The starting design was a 65-residue helical minibinder modelled against a type II toxin-antitoxin system RelE/ParE family toxin from Roseospira navarrensis.

Target sequence: MRGRGRSRRSPVAESALRWASPALKALKAMPNPVRETVSFALVQARMGLTHLKAKPMKGLGPGVFEVALTHKGDAYRLIYTTRVEGVVFVAHCFVKKSTSGIKTPKHIIDAAEQRLKNF

Starting binder sequence: EDEKEEQLLLLFLIGFGDADDEDSVGFMAFFAMVMSRRVAERAARKMKKKKMRKIFKKIIKKVFQ

In silico complex, binder last:
Amino acid sequence: MRGRGRSRRSPVAESALRWASPALKALKAMPNPVRETVSFALVQARMGLTHLKAKPMKGLGPGVFEVALTHKGDAYRLIYTTRVEGVVFVAHCFVKKSTSGIKTPKHIIDAAEQRLKNF
Amino acid sequence: EDEKEEQLLLLFLIGFGDADDEDSVGFMAFFAMVMSRRVAERAARKMKKKKMRKIFKKIIKKVFQ
Repeated sequence: MRGRGRSRRSPVAESALRWASPALKALKAMPNPVRETVSFALVQARMGLTHLKAKPMKGLGPGVFEVALTHKGDAYRLIYTTRVEGVVFVAHCFVKKSTSGIKTPKHIIDAAEQRLKNF
Repeated sequence: EDEKEEQLLLLFLIGFGDADDEDSVGFMAFFAMVMSRRVAERAARKMKKKKMRKIFKKIIKKVFQ
């Protein structure tokens, strides 16, 4: 019998999570440690918290963050925003191969910017 | 609401649905503490690795007693 309602359904003013479809597809294809870190960072973002690896991206305006991590020599990036109250929107998730240099390539920034505008 | 709980289930399964490393236990415990029992039990049934599913079920039992 499961009707006692002992669950911890505390109403939490947590944000809704929205995805650019390509970002979700890309994340699902990533290695386990990357997906674990990103999932943890996003649940924190939904609660109004900021993961230690999440840094603001100044070039895309306030409330835009990049999570950066390395796994087996490849750099992985997640770009999300909290600029709309009550929403965490994941705009991009991608791998930066070691041949790409240290900075996020312009075409990735442009893609994220486009998705943020259409969000 | 139910949609936000489904999004939390999605996030858990993205991160831990095929987890095979006990180093993930701290993260799984965090998710169990923010989920409802119903959603946590659904998540457990969808985990692919038997060992990790057993670990998560023990976490659920402790969190929700």

The binder met the target mainly through its first two helices. On the first, K4 and Q7 hydrogen-bonded to the target's backbone at E14 and L17, while L11 and I14 lay against a largely hydrophobic surface around the target's W19. The binder's D18, in the connecting loop, formed a salt bridge with target R35. The second helix placed F27, F30, F31 and V34 along the target helix bearing E36, S39, F40, V43 and M47. All structures and outcomes described here are model predictions, and none has been tested by experiment. Each variant was made from the best design so far, called the parent, and compared with it.

Mutating E to L at position 5 and M to I at position 35 rendered the binder far less potent in the prediction. The parent's E5 had no steady target contact, and its M35 only grazed target R8, yet the variant could not be placed on the target with confidence. The contacts did not explain the loss, and neither mutation could be singled out.

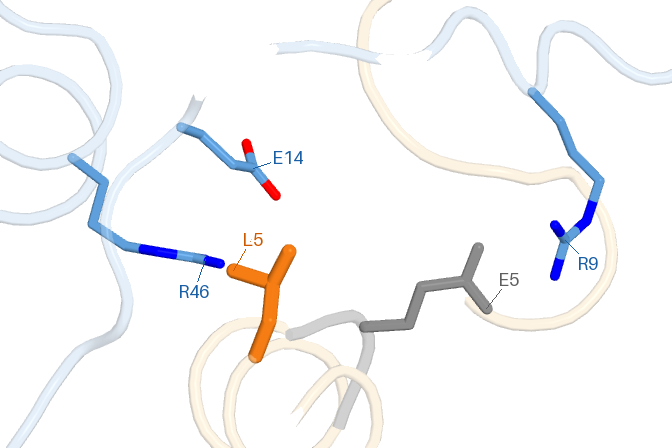
E to L at position 5, laid onto the parent's pose near target R9, E14 and R46, with the old side chain gray, the new one orange and target residues blue. Here and below, any dashes link polar atoms that lie close in one sampled model; the discussion ignores those that don't recur across predictions.

For G to S at position 15, the predicted call was greatly reduced binding. The backbone of the binder's G15 had hydrogen-bonded to target S39, and with serine no reliable pose emerged. Glycine lets a helix approach its partner very closely, so even a small side chain may have been too much.

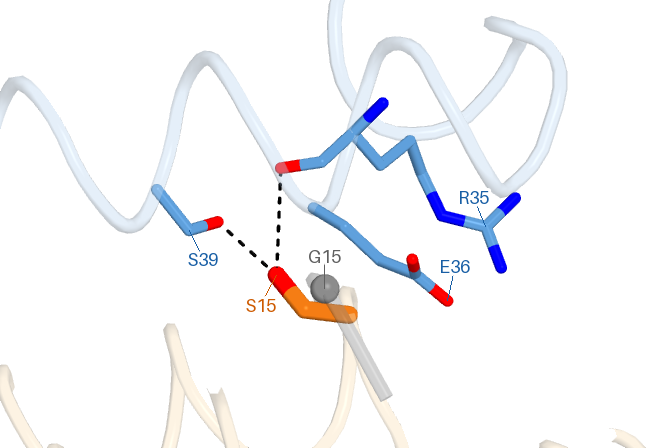
G to S at position 15, with target R35, E36 and S39.

The modelling placed S to V at position 24 far below the parent. The serine, on the binder's second helix, had hydrogen-bonded to target E36, whereas the variant had no dependable binding mode. Valine has no hydroxyl to offer a carboxylate, which probably accounted for some of the loss.

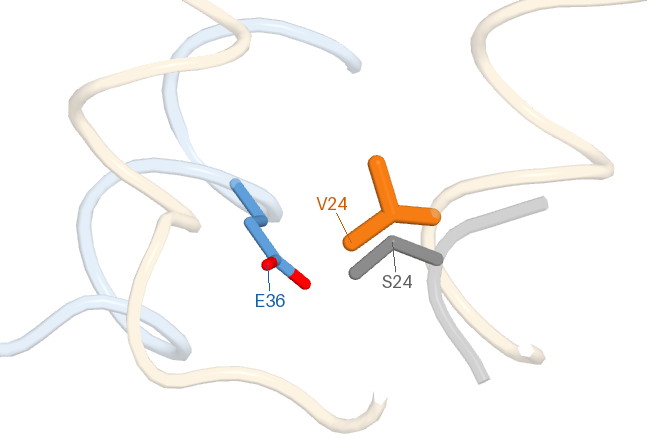
S to V at position 24, overlaid on the parent's pose beside target E36.

Set against the parent, the variant with E to Y at position 5 and F to K at position 16 was predicted to be a much weaker binder. The binder's F16 had rested against target E36, while E5 had no steady partner. Lysine might in principle pair with that glutamate, but no credible complex formed, and the two mutations could not be separated.

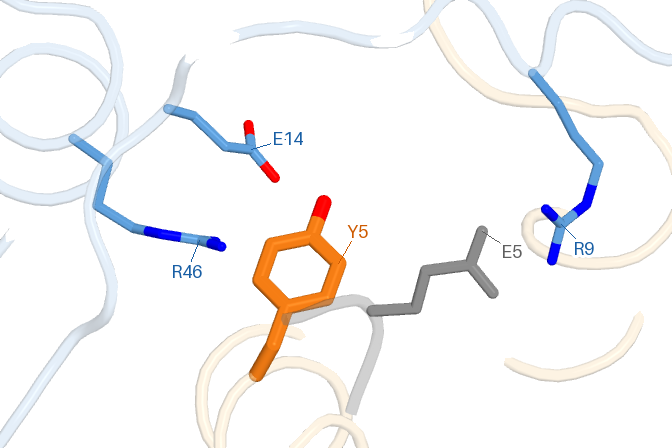
E to Y at position 5, overlaid on the parent's pose with target R9, E14 and R46.

Changing Q to D at position 7 and F to R at position 16 made the binder far less potent in the model. The binder's Q7 had lain against target L17 and hydrogen-bonded to its backbone, and the variant's placement was uncertain. Aspartate is shorter and lacks the amide donor, while arginine again removed the ring beside target E36. Either change could have been responsible.

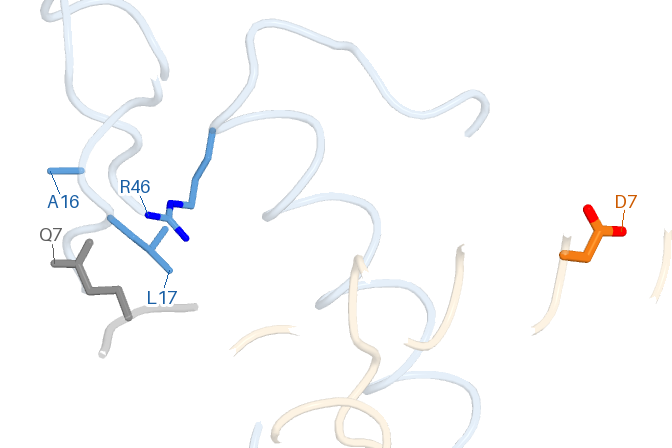
Q to D at position 7, overlaid on the parent's pose with target A16, L17 and R46.

With V to P at position 25, the prediction was a large drop in binding. The binder's V25 made no steady target contact, but the variant lacked a trustworthy pose. Proline restricts the backbone and cannot donate a helical hydrogen bond, so it may have disturbed the second helix next to the binder's S24.

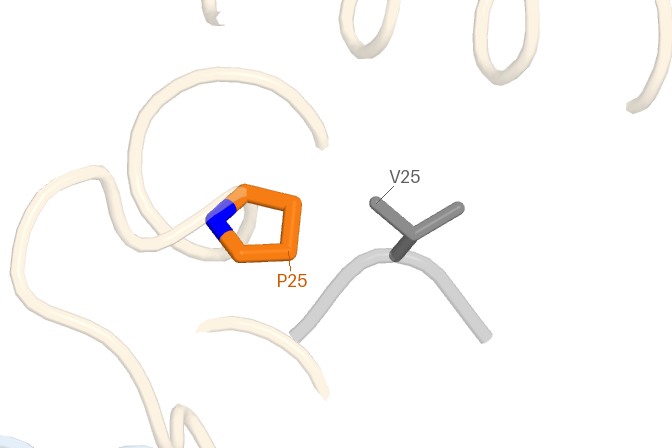
V to P at position 25, overlaid on the parent's pose, with no target residue close enough to draw.

The pair L to Q at position 8 and F to I at position 64 ranked far below the parent in predicted binding. The binder's L8 had only brushed target V43 and R46, and its F64, on the fourth helix, had brushed target R8. The variant found no settled position. Such faint contacts explained little, although either hydrophobic residue might have supported the binder's own fold.

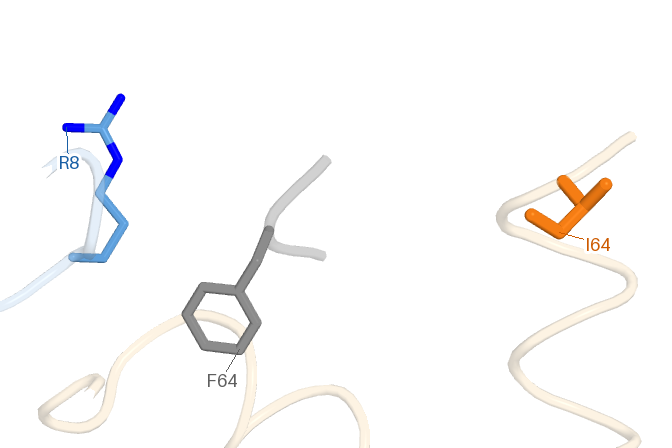
F to I at position 64, overlaid on the parent's pose beside target R8.

The variant with K to H at position 4 was predicted to bind about as well as the parent. Histidine kept the lysine's hydrogen bond to the backbone of target E14, but leaned on E14 instead of A16. A hydrogen bond to target R46 replaced the earlier one made through the backbone, and the binder's Q7 gained a bond to R46 too. The rearrangement brought no net advantage, and lysine was retained.

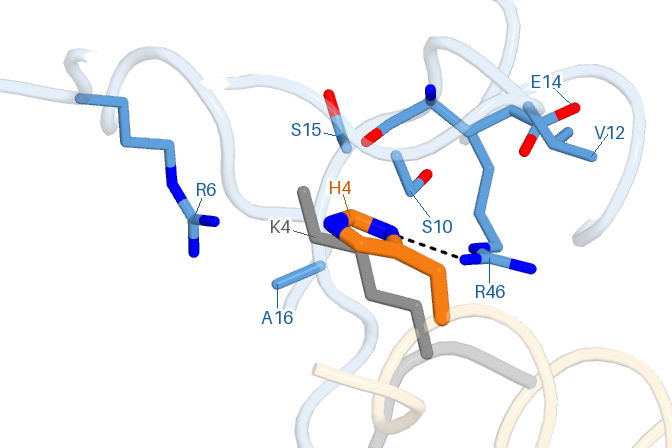
K to H at position 4, with nearby target residues including E14, S15, A16 and R46.

Mutating E to T at position 5 left the binder far less potent by prediction. No convincing pose was found, although the glutamate had no steady target partner. All three variants lacking E5 had now fared badly, and this one isolated the position. The contacts gave no reason, but the negative charge may have suited the arginine-rich target or stabilized the start of the binder's first helix.

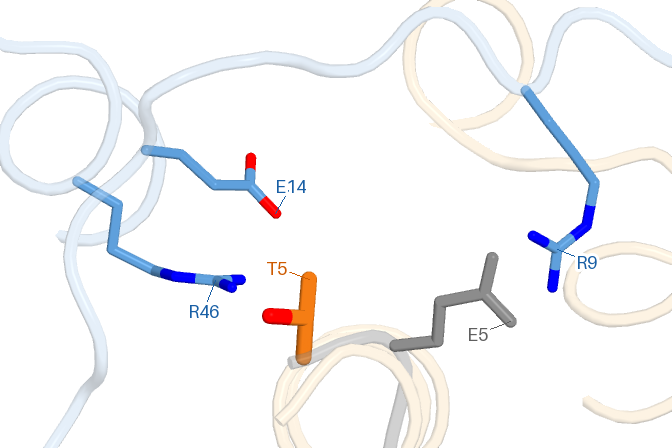
E to T at position 5, overlaid on the parent's pose with target R9, E14 and R46.

The predicted call on A to S at position 19 was sharply reduced binding. This alanine, in the binder's loop, had made only glancing contact with target E36, and the serine variant could not be docked reliably. So slight a contact did not account for so large an effect.

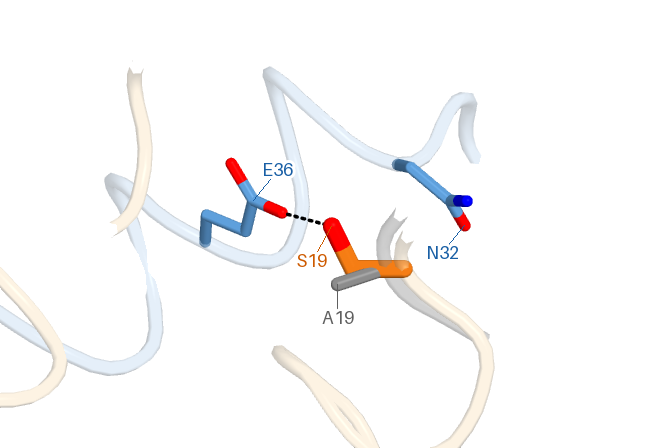
A to S at position 19, with target N32 and E36.

The model put L to S at position 11 far beneath the parent. The binder's L11 had nestled among target L17, W19, S39, L42 and V43, with its backbone hydrogen-bonded to S39. No clear binding mode survived. A small polar serine would presumably have left this hydrophobic pocket unfilled.

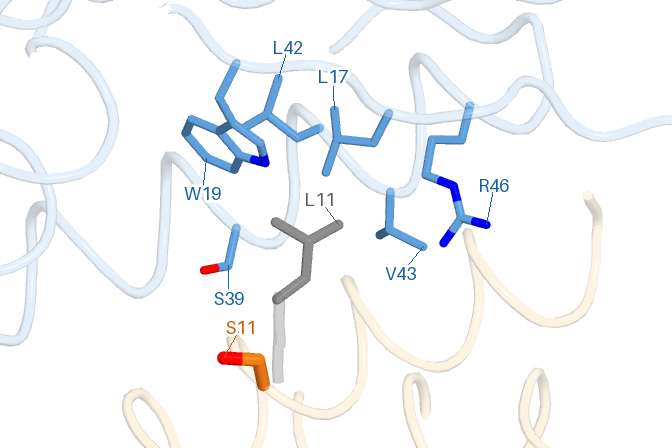
L to S at position 11, overlaid on the parent's pose among target L17, W19, S39, L42 and V43.

Compared with the parent, the variant carrying F to A at position 27 and F to R at position 31 was a much weaker predicted binder. The binder's F27 had covered target E36 and F40, and its F31 had covered target S39 and V43. The variant had no secure pose. Removing both rings and putting a charge beside a valine plausibly spoiled this face, though each mutation's share was unknown.

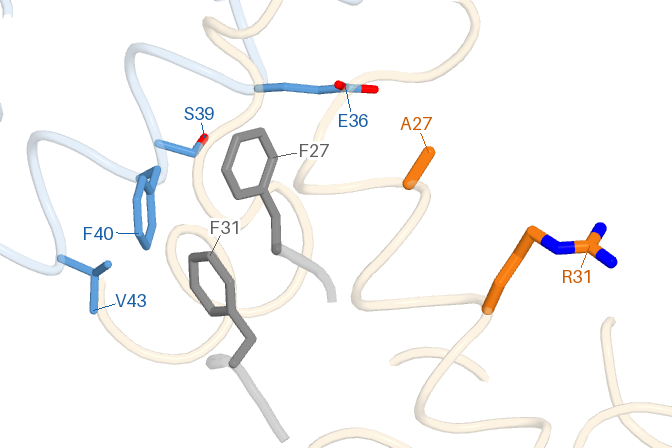
F to A at position 27 and F to R at position 31, overlaid on the parent's pose with target E36, S39, F40 and V43.

Mutating K to L at position 4 and L to Q at position 10 rendered the binder more potent in the prediction. Leucine kept the contact with target A16 and the backbone hydrogen bond to target R46, but gave up the bond to target E14. The binder's L10 had skimmed target W19, whereas Q10 had no steady contact, and the binder's I14 stopped packing against target R35. Leucine may have suited the small nonpolar A16, or glutamine a position with little to bury, but neither was tried alone. Both mutations were carried forward in the new parent.

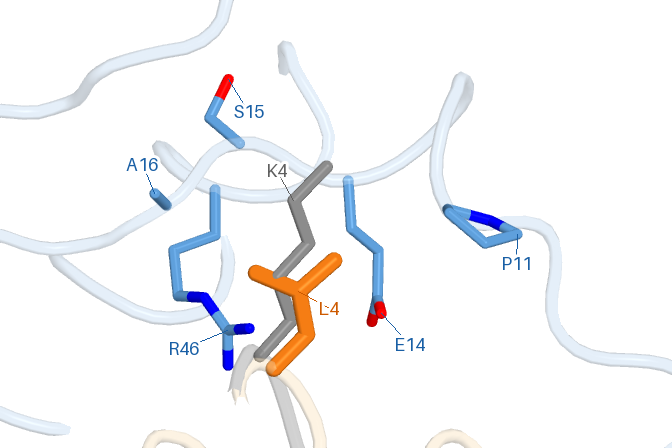
K to L at position 4, with target P11, E14, S15, A16 and R46.

For I to T at position 14, the predicted result was much poorer binding. In the new parent, the binder's I14 lay against target L27 and K28, with a backbone hydrogen bond to target R35. The variant could not be positioned with any certainty. Threonine keeps the branched shape but is shorter and polar, so it probably covered this nonpolar patch poorly.

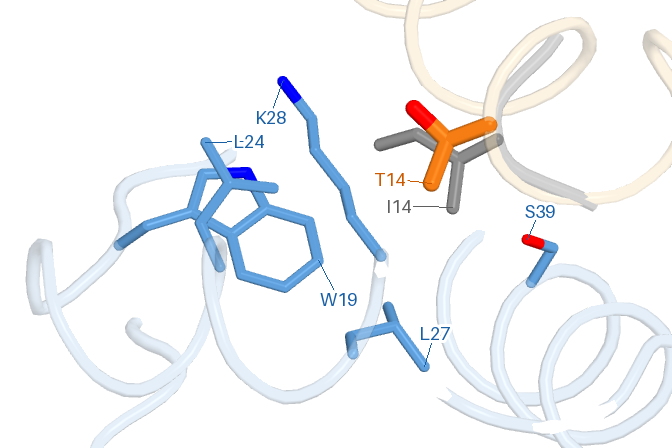
I to T at position 14, overlaid on the parent's pose with target W19, L24, L27, K28 and S39.

In predicted binding, F to H at position 31 fell far below the parent. Histidine still touched target S39 and V43, as phenylalanine had. Elsewhere, the binder's L8 gained contact with target R46, but its L4 lost the backbone hydrogen bond to R46 and its L11 no longer packed against target S39. Together with the earlier arginine variant, this suggested that the site preferred a nonpolar side chain, even over a polar ring that reached the same neighbors.

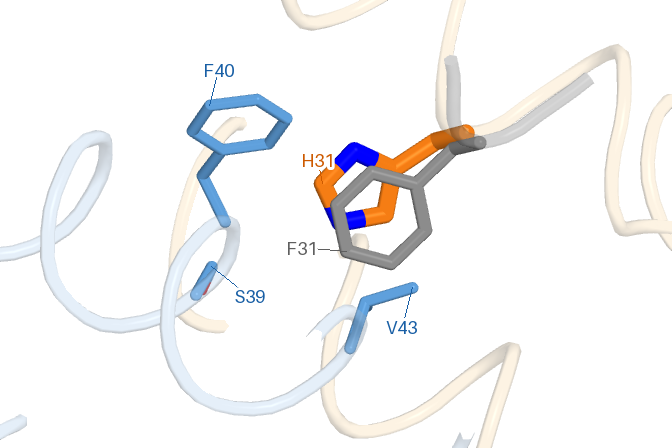
F to H at position 31, with target S39, F40 and V43.

The variant with L to K at position 11 was computed to be a far weaker binder than the parent. The leucine had sat among target L17, S39, L42 and V43, and lysine yielded no reliable pose. Lysine is long enough to reach into the pocket but would bring a charge with it. As with serine, the likely cause was a mismatch with these hydrophobic surroundings.

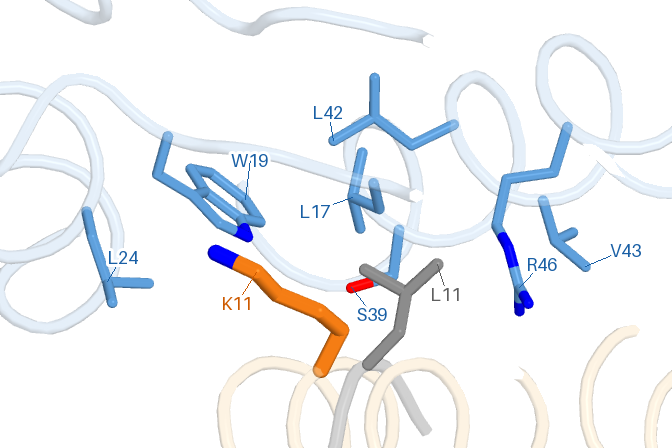
L to K at position 11, overlaid on the parent's pose among target L17, W19, S39, L42 and V43.

Changing A to F at position 19 made the binder far less potent in the model. Where alanine had just reached target N32 and E36, phenylalanine pressed against both. The binder's I14 regained its packing against target R35, while its F30 lost contact with target M47. Closer contact at the loop may thus have shifted the second helix. Since serine had also fared badly, the position seemed to tolerate little beyond a methyl group.

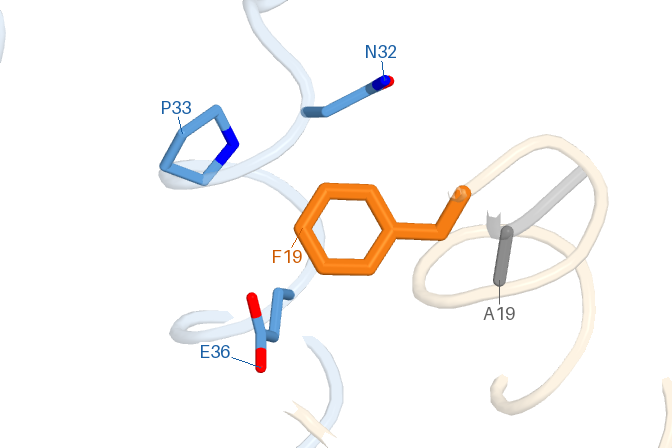
A to F at position 19, with target N32, P33 and E36.

With M to Y at position 33 and S to Y at position 36, the predicted call was greatly reduced binding. Neither the binder's M33, on the second helix, nor its S36, in the following loop, had touched the target steadily, yet the variant's placement was doubtful. The contacts offered no explanation, though two bulky rings might have strained the binder's fold.

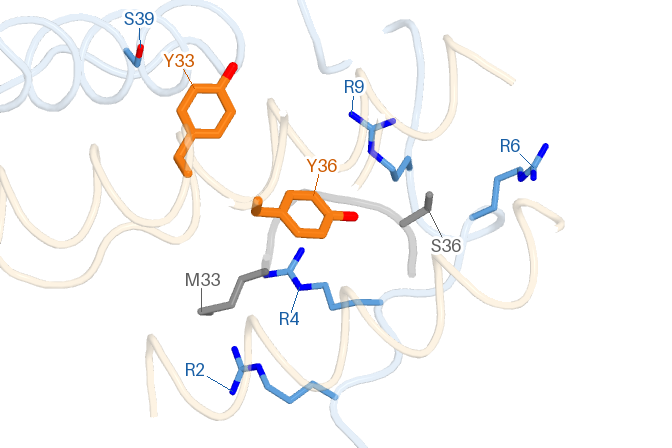
M to Y at position 33 and S to Y at position 36, overlaid on the parent's pose with target R2, R4, R6, R9 and S39.

The modelling placed F to K at position 27 above the parent. Phenylalanine had lain against target E36 and F40, whereas lysine kept only F40, and the binder's F30 gained contact with target L49. Lysine's hydrocarbon stem could plausibly cover F40 while its charge suited the nearby E36, although no salt bridge was seen. A ring was therefore not required here, and the mutation was kept.

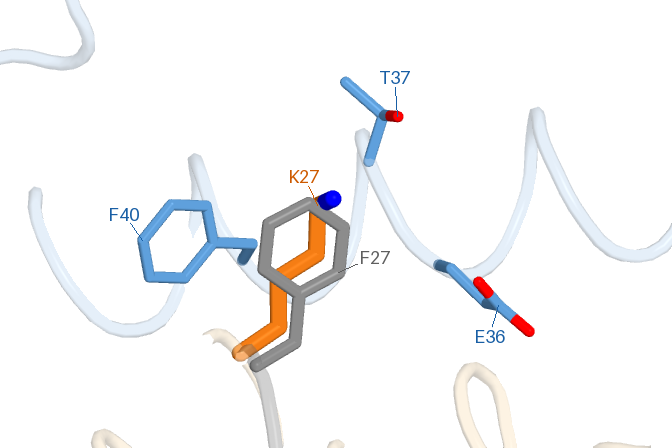
F to K at position 27, with target E36, T37 and F40.

The best design overall carried K to L at position 4, L to Q at position 10 and F to K at position 27. It was predicted to bind far better than the starting design, with a confidently modelled interface.

Final binder sequence: EDELEEQLLQLFLIGFGDADDEDSVGKMAFFAMVMSRRVAERAARKMKKKKMRKIFKKIIKKVFQ

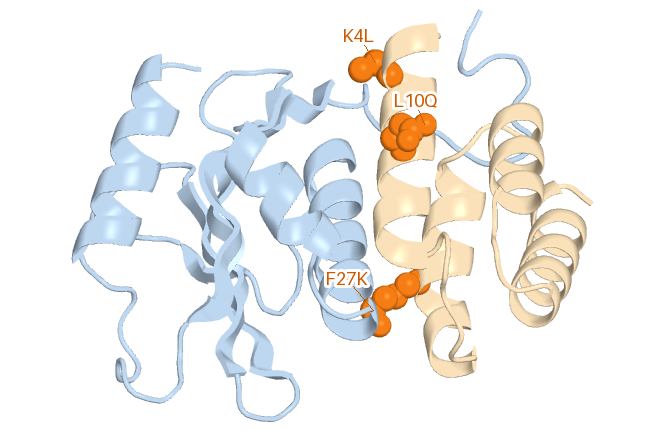
The whole final complex, with the target pale blue, the binder pale orange and the side chains that differ from the start as orange spheres.

For this target, the predictions favored a hydrophobic center, with the binder's L11 in the pocket of target L17, W19, L42 and V43, its I14 against target L27 and K28, and its F31 over target S39 and V43. The binder's F30 and V34, never varied, extended this surface across target F40, L49 and M47. Small residues were preferred at binder positions 15 and 19, glycine and alanine respectively. Around the center, the favored design kept the binder's Q7 bonded to the backbone of target L17, its D18 paired with target R35, and its S24 and F16 against target E36. The edges had room for change, accepting lysine at position 27 and leucine at position 4 together with glutamine at 10. The predictions argued against polar or charged side chains at positions 11, 14 and 31, added bulk at 15 and 19, loss of the hydroxyl at 24, proline at 25, and replacement of the binder's E5, which mattered despite having no steady contact.